The target, an IS3 family transposase from bacteria (possibly a single domain of it), posed a problem of nonpolar recognition. Its helices presented aliphatic and aromatic side chains among polar neighbors, and a binder had to cover the former without stranding the latter away from water. Because all structures here were modeled rather than measured, every effect on binding is a prediction.

Target sequence: MINFTRKKTSRKKHSAAFKAQVAIEAIKEQETLSELSKRFGVHPQMISTWKREFLSRSPEIFSTKAPDEEDEKRE

Starting nanobody: QVQLQESGGGLVQAGGSLRLSCAASGNISSIIARGWYRQAPGKEREFVAGIVFIPIYYADSVKGRFTISRDNAKNTVYLQMNSLKPEDTAVYYCAAWDYRRTRFYWGQGTQVTVSS

Predicted complex (target, then binder):
Amino acid sequence: MINFTRKKTSRKKHSAAFKAQVAIEAIKEQETLSELSKRFGVHPQMISTWKREFLSRSPEIFSTKAPDEEDEKRE
Amino acid sequence: QVQLQESGGGLVQAGGSLRLSCAASGNISSIIARGWYRQAPGKEREFVAGIVFIPIYYADSVKGRFTISRDNAKNTVYLQMNSLKPEDTAVYYCAAWDYRRTRFYWGQGTQVTVSS
């Protein structure tokens, strides 16, 4: 387990939400990987990896049990 | 907010077909997945079919009999149900998953009853 001793920058650490956003844009195929790379500041190979990872895990969105009505009240 | 409205349920003989519709309205910009769940009396709500942009997924119990599709111009998702069985009797709910809020939106449900 190796951590940077320097302060964090957004370029080196990508939140799950950011990865999802980038993967979603790649899945839409309205931009090339090169165009997405310029827009999000992420190497095209990483974007391709995140797209593949998102698609492989997308069935998890449809778990066997639905959340109850209480989740609609959040926020 | 997102509102979902199901339609197309009803009573049908075994072996018959029904087509459910689910229209979405409101701010759907963060909705990346649309699908159908069902709940029979005394059972938990279960997944039936879903779309995540392009990939489509089905529960094993409905594969080959049910087809999910969408019409983006109408913001509507359909469930074509063929070769219906009494075991398919349930309230069918459409669902939409918001990736930014990490939550589902649900319709009110539509009853499907398959008589033997």

Numbering ran sequentially along each chain, not by an antibody scheme. Initially, the binder's CDR1 and CDR2 loops lay against target I24, I27, F54 and the stretch from S58 to F62, while CDR3 reached target Q21, I24, I61 and P67. Each trial altered the best design so far, called the template.

## Trial 1: positions 35 and 103

The replacements were G to D at position 35, which grazed target F62, and R to H at position 103, which brushed target D71 and R74. The variant was predicted to bind more weakly than the template and was set aside. It could not be placed reliably. A carboxylate beside a phenyl ring may have been costly, but neither replacement was tested alone.

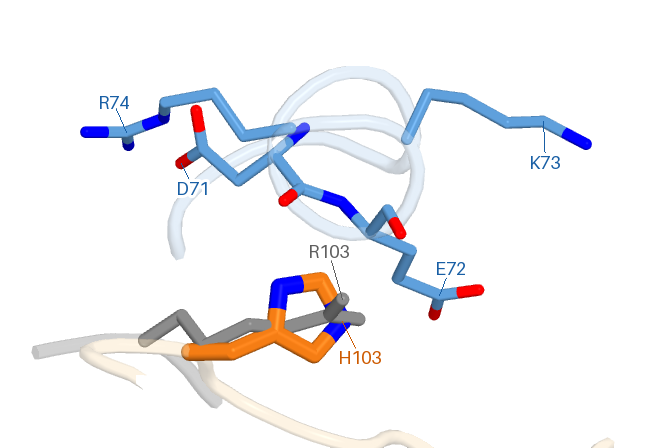
R to H at position 103, overlaid on the template's pose near target D71 to R74, with the old side chain gray, the new one orange and target residues blue. These views use one predicted model apiece and draw its polar contacts as dashes; a bond that most other predictions lack is treated as absent in the text.

## Trial 2: positions 53, 57 and 103

This trial combined F to Y at position 53, R to S at 103 and Y to R at 57. Binder F53 had rested on target I24, I27 and K28, R103 had grazed target D71 and R74, and Y57 had covered target P59 and F62 while hydrogen-bonding to S58. The computed verdict was detrimental, and the template stood. No dependable pose emerged, perhaps because a hydroxyl and a charge had entered largely nonpolar contacts.

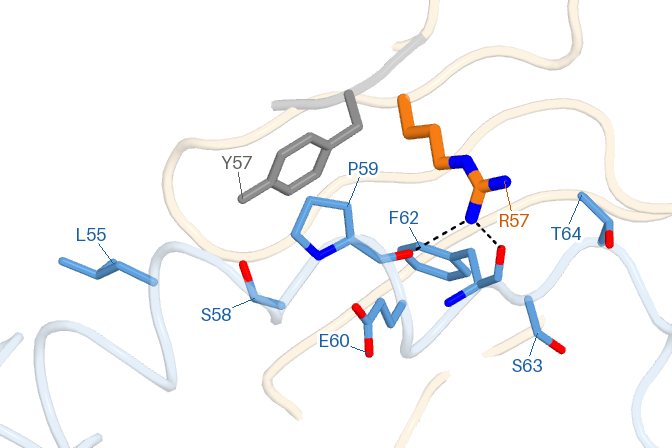
Y to R at position 57, near target S58, P59 and F62.

## Trial 3: positions 32, 35 and 53

The binder was changed by I to V at position 32, G to N at 35 and F to L at 53. The old residues had touched, respectively, target I24 and F54; F62, faintly; and I24, I27 and K28. Predicted binding was impaired, so none was kept. The pose was uncertain, but two smaller side chains may have left the surface around target I24 underfilled.

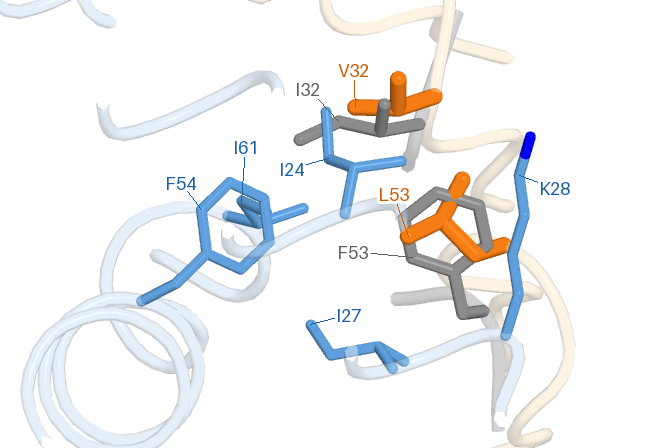
F to L at position 53 and I to V at 32, near target I24, I27 and F54.

## Trial 4: positions 55, 57 and 97

The replacements were P to L at position 55, which skimmed target L55; Y to H at 57, which engaged target S58, P59 and F62; and W to Y at 97, which met target I61. Modeled binding was preserved, and the template was retained. Both new rings maintained the nonpolar contacts, the leucine grazed target L55 and S58, and binder F53 gained target F54. The hydrogen bond to S58 disappeared, suggesting that it was dispensable or compensated.

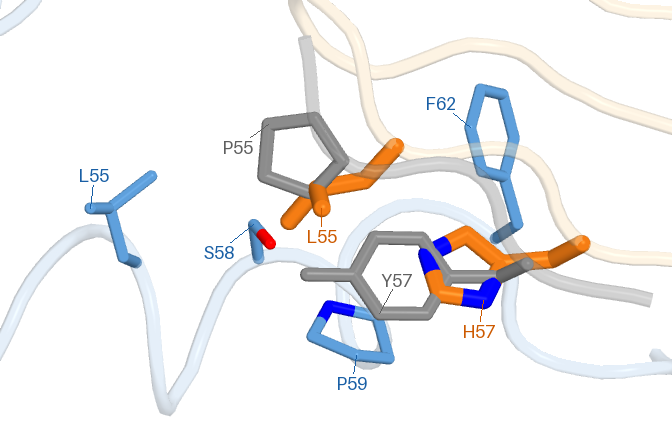
Y to H at position 57 and P to L at 55, near target L55, S58, P59 and F62.

## Trial 5: positions 34 and 54

This trial paired R to W at position 34, marginal to target F62, with I to Y at 54, which had no persistent contact. The variant was a stronger predicted binder and became the template. Binder W34 remained marginal, whereas Y54 settled against target L55. That added nonpolar contact was the likelier cause, although it was not isolated.

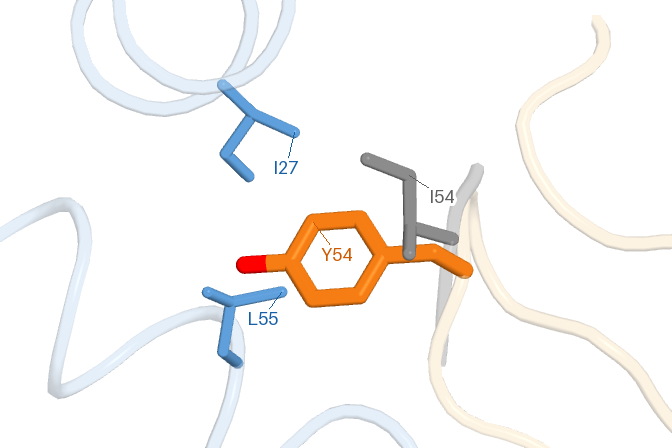
I to Y at position 54, near target I27 and L55.

## Trial 6: positions 33 and 55

The replacements were A to M at position 33, seated against target I61 and F62, and P to I at 55, at the edge of target L55. The pair was computed to be severely detrimental and was dropped. No credible complex resulted. Since leucine had been tolerated at binder position 55, suspicion fell on methionine crowding a space suited to a methyl group.

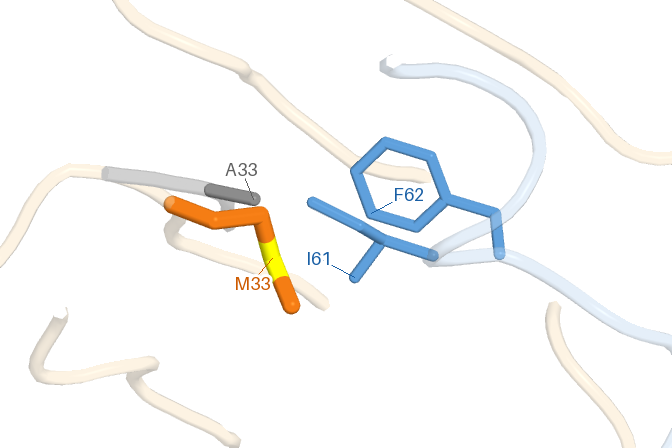
A to M at position 33, near target I61 and F62.

## Trial 7: position 99

The sole replacement was Y to W at position 99 in CDR3, where tyrosine lay against target I24. An enhancement of predicted binding followed, and the tryptophan was carried forward. It covered target A20 and Q21 as well as I24, so the broader indole probably buried more of this helix face.

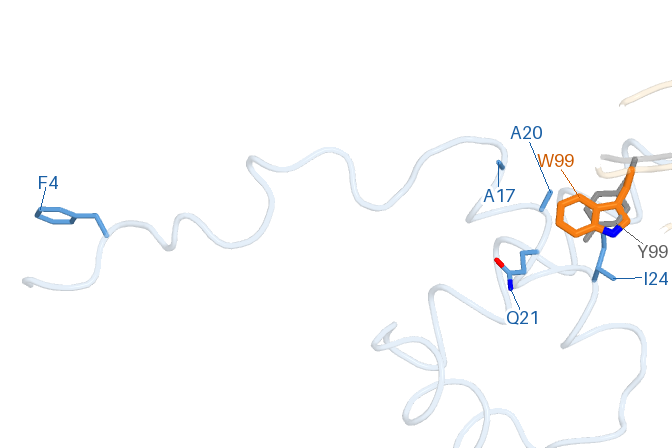
Y to W at position 99, near target A20, Q21 and I24.

## Trial 8: position 51

Here the replacement was I to T at position 51, which only brushed target F62. Computed binding was essentially unchanged, and isoleucine stayed. Threonine made the same faint contact, while binder Y54 gained target I27. A smaller, likewise β-branched residue apparently sufficed at this peripheral position.

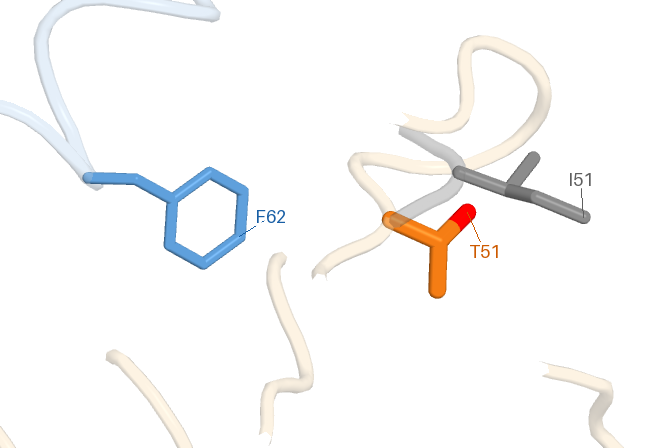
I to T at position 51, near target F62.

## Trial 9: positions 32 and 54

The trial joined I to L at position 32, which pressed on target I24 and F54, with Y to Q at 54, then lightly touching target I27 and L55. The variant was expected to bind more weakly and was discarded. Leucine kept both partners, but glutamine grazed target I27 and E29 and left L55, and binder F53 lost target I24. Thinner nonpolar coverage plausibly explained the decline.

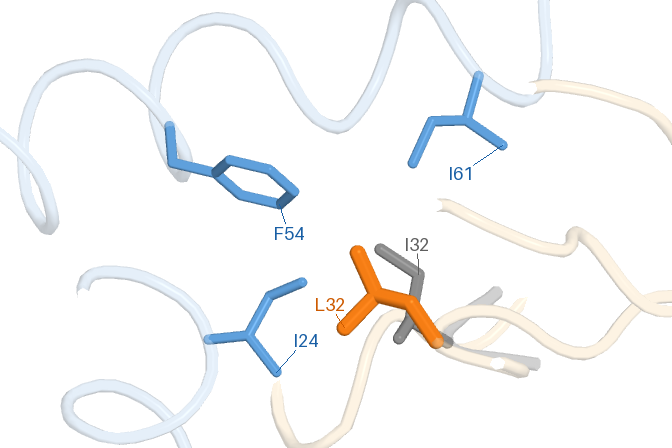
I to L at position 32, near target I24, F54 and I61.

## Trial 10: position 32

A single replacement, I to W at position 32, altered the residue lying against target I24 and F54. The modeled verdict was strongly detrimental, and isoleucine remained. The variant found no trustworthy pose, probably because the indole was too bulky for a space that had admitted isoleucine and leucine.

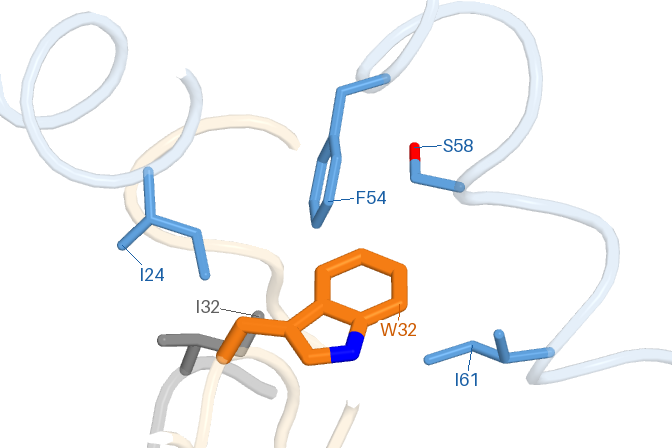
I to W at position 32, near target I24, F54, S58 and I61.

## Trial 11: positions 55, 57 and 104

The binder was changed by P to L at position 55, Y to P at 57 and F to M at 104. The old proline had skimmed target L55, the tyrosine had engaged target S58, P59 and F62, and the phenylalanine had covered target I61, F62 and P67. Predicted binding was enhanced, giving a new template.

The pose shifted. Binder L55 met target P59, P57 rested on target F62, and M104 only grazed target I61. Binder V52 lost target I61, but I32 gained it, and F53 reached target F54 and L55. The benefit seemed to come from this collective reseating, again without the hydrogen bond from position 57.

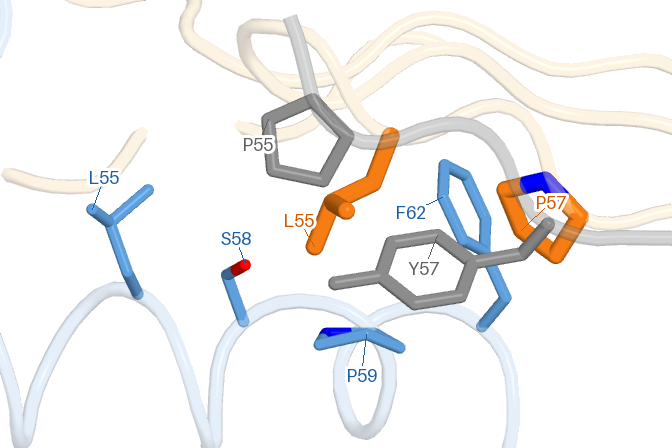
Y to P at position 57 and P to L at 55, near target L55, S58, P59 and F62.

## Trial 12: positions 50 and 52

The replacements were G to S at position 50, just within reach of target F62, and V to I at 52, against target S58 and F62. Modeled binding was severely impaired, and both were rejected. No reliable placement was found. Each added bulk near target F62, where room may have been scarce.

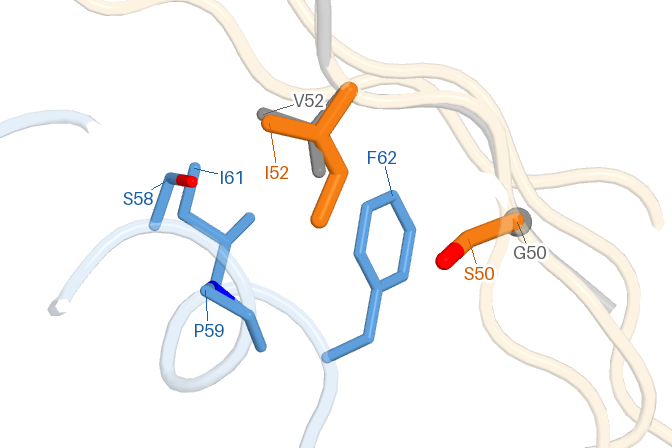
V to I at position 52 and G to S at 50, near target S58, P59, I61 and F62.

## Trial 13: positions 52, 53, 100 and 103

This trial combined V to L at position 52, F to S at 53, R to K at 100 and R to M at 103. Binder V52 had touched target S58 and F62, and F53 had spanned target I27, F54, L55 and S58. The arginines had, respectively, grazed target Q21 and lain against target E75. The variant was a far weaker predicted binder and was abandoned. Its pose was unresolved; loss of the widely connected phenyl ring was a plausible cause, though the other replacements could have contributed.

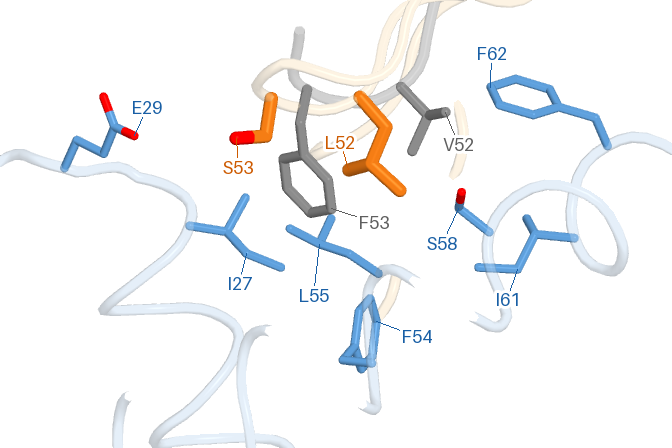
F to S at position 53 and V to L at 52, near target I27, F54, L55, S58 and F62.

## Trial 14: positions 34, 52, 56 and 97

The replacements were W to R at position 34, marginal to target F62; V to P at 52, against target S58 and F62; I to K at 56, without a stable partner; and W to Y at 97, against target I61. The computed verdict was beneficial, and all four entered the template.

Binder P52 added target P59, while R34, K56 and Y97 behaved like their predecessors. Binder L55 gained target L55, and P57 moved from target F62 to P59. Proline may have stiffened CDR2 in a complementary shape. The reversion at position 34 also suggested that its tryptophan had been inessential.

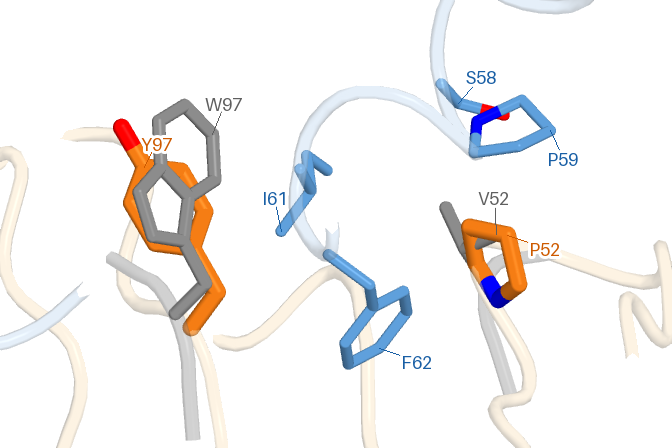
V to P at position 52 and W to Y at 97, near target S58, P59, I61 and F62.

## Trial 15: positions 52, 57 and 100

The binder was changed by P to V at position 52, P to H at 57 and R to L at 100. These had touched, respectively, target S58, P59 and F62; P59; and, faintly, Q21. A large impairment was predicted, so the template stood. Valine traded target P59 for I61, histidine added target F62, and leucine made no lasting contact. Binder F53 lost target L55 and S58, and Y54 lost target L55. Because V52 and H57 had coexisted harmlessly in trial 4, the cost probably depended on the remodeled loop, or on position 100.

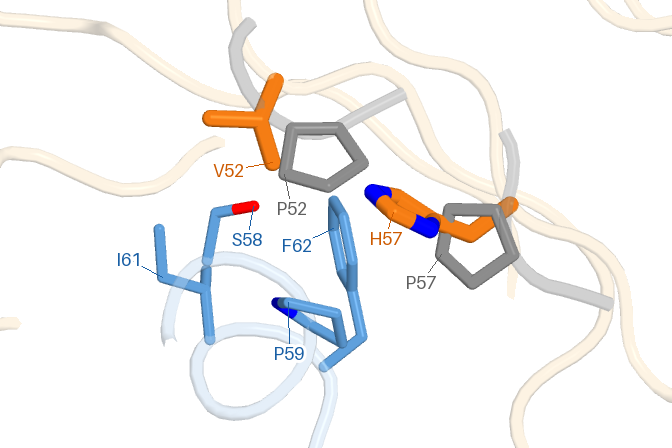
P to V at position 52 and P to H at 57, near target S58, P59, I61 and F62.

## Trial 16: position 51

The only replacement was I to R at position 51, on the fringe of target F62. Expected binding was greatly impaired, and arginine was not adopted. No convincing pose emerged, and so slight an original contact could not explain this. As threonine had been tolerated, the long, charged side chain may have disturbed the nanobody's own packing.

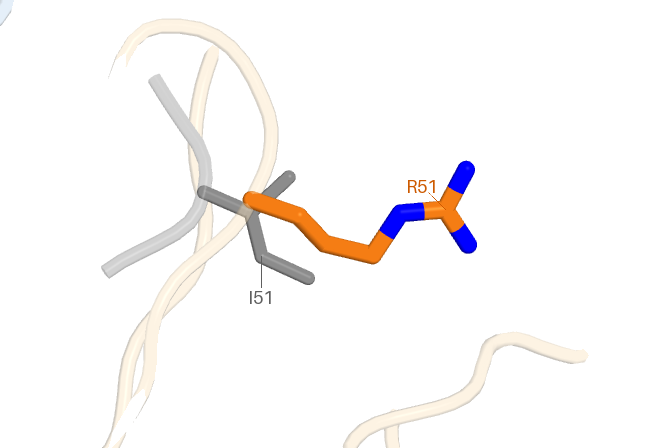
I to R at position 51, with no target residue close enough to be drawn.

## Trial 17: positions 34 and 97

The replacements were R to P at position 34, which brushed target F62, and Y to L at 97, which lay against target I61. The variant was predicted to bind far more weakly and was not kept. It could not be positioned reliably. Proline may have distorted the backbone beside binder A33, or leucine may have served poorly where both aromatic residues had fitted.

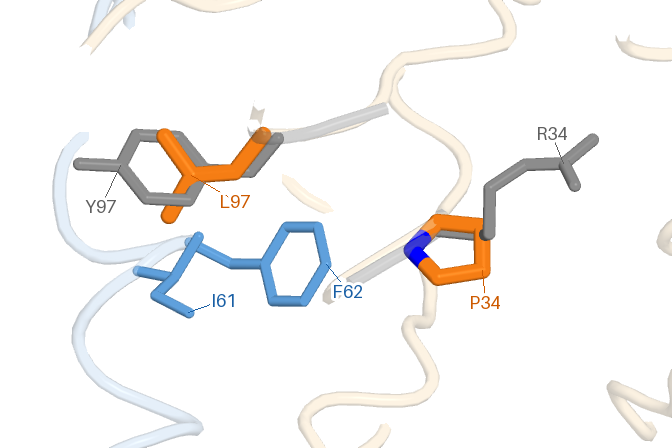
Y to L at position 97 and R to P at 34, overlaid on the template's pose near target I61 and F62.

## The resulting design

The trial 14 variant was the best overall, with far better predicted binding than the start, although its modeled interface was only moderately certain. It had acquired P52, Y54, L55, K56, P57, Y97, W99 and M104.

Final sequence: QVQLQESGGGLVQAGGSLRLSCAASGNISSIIARGWYRQAPGKEREFVAGIPFYLKPYADSVKGRFTISRDNAKNTVYLQMNSLKPEDTAVYYCAAYDWRRTRMYWGQGTQVTVSS

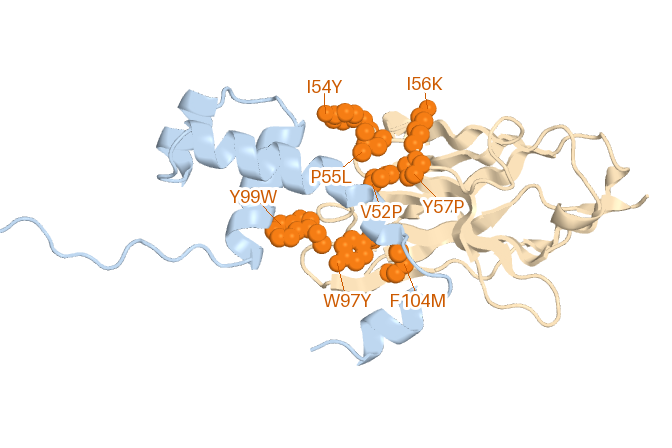
The final complex, with the target pale blue, the binder pale orange and side chains differing from the start as orange spheres.

The predictions favored close nonpolar coverage of the target's helices. In the binder, this meant a medium aliphatic I32 against target I24, F54 and I61, a small A33 against target I61 and F62, and an aromatic F53 spanning target I24, I27, F54, L55 and S58. They also favored a broad W99 over target A20, Q21 and I24, an aromatic residue at 97 on target I61, and Y54 on target L55. Binder P52, L55 and P57 were favored as a group around target P59, while framework Y37 and F47 held target F62 and W106 met target P67.

The clearest things to avoid were tryptophan at binder position 32 and arginine at 51. On evidence from combined replacements only, the predictions also disfavored added bulk at 33, 35, 50 or 52, proline at 34, loss of the rings at 53, 54 or 97, and removal of both CDR2 prolines.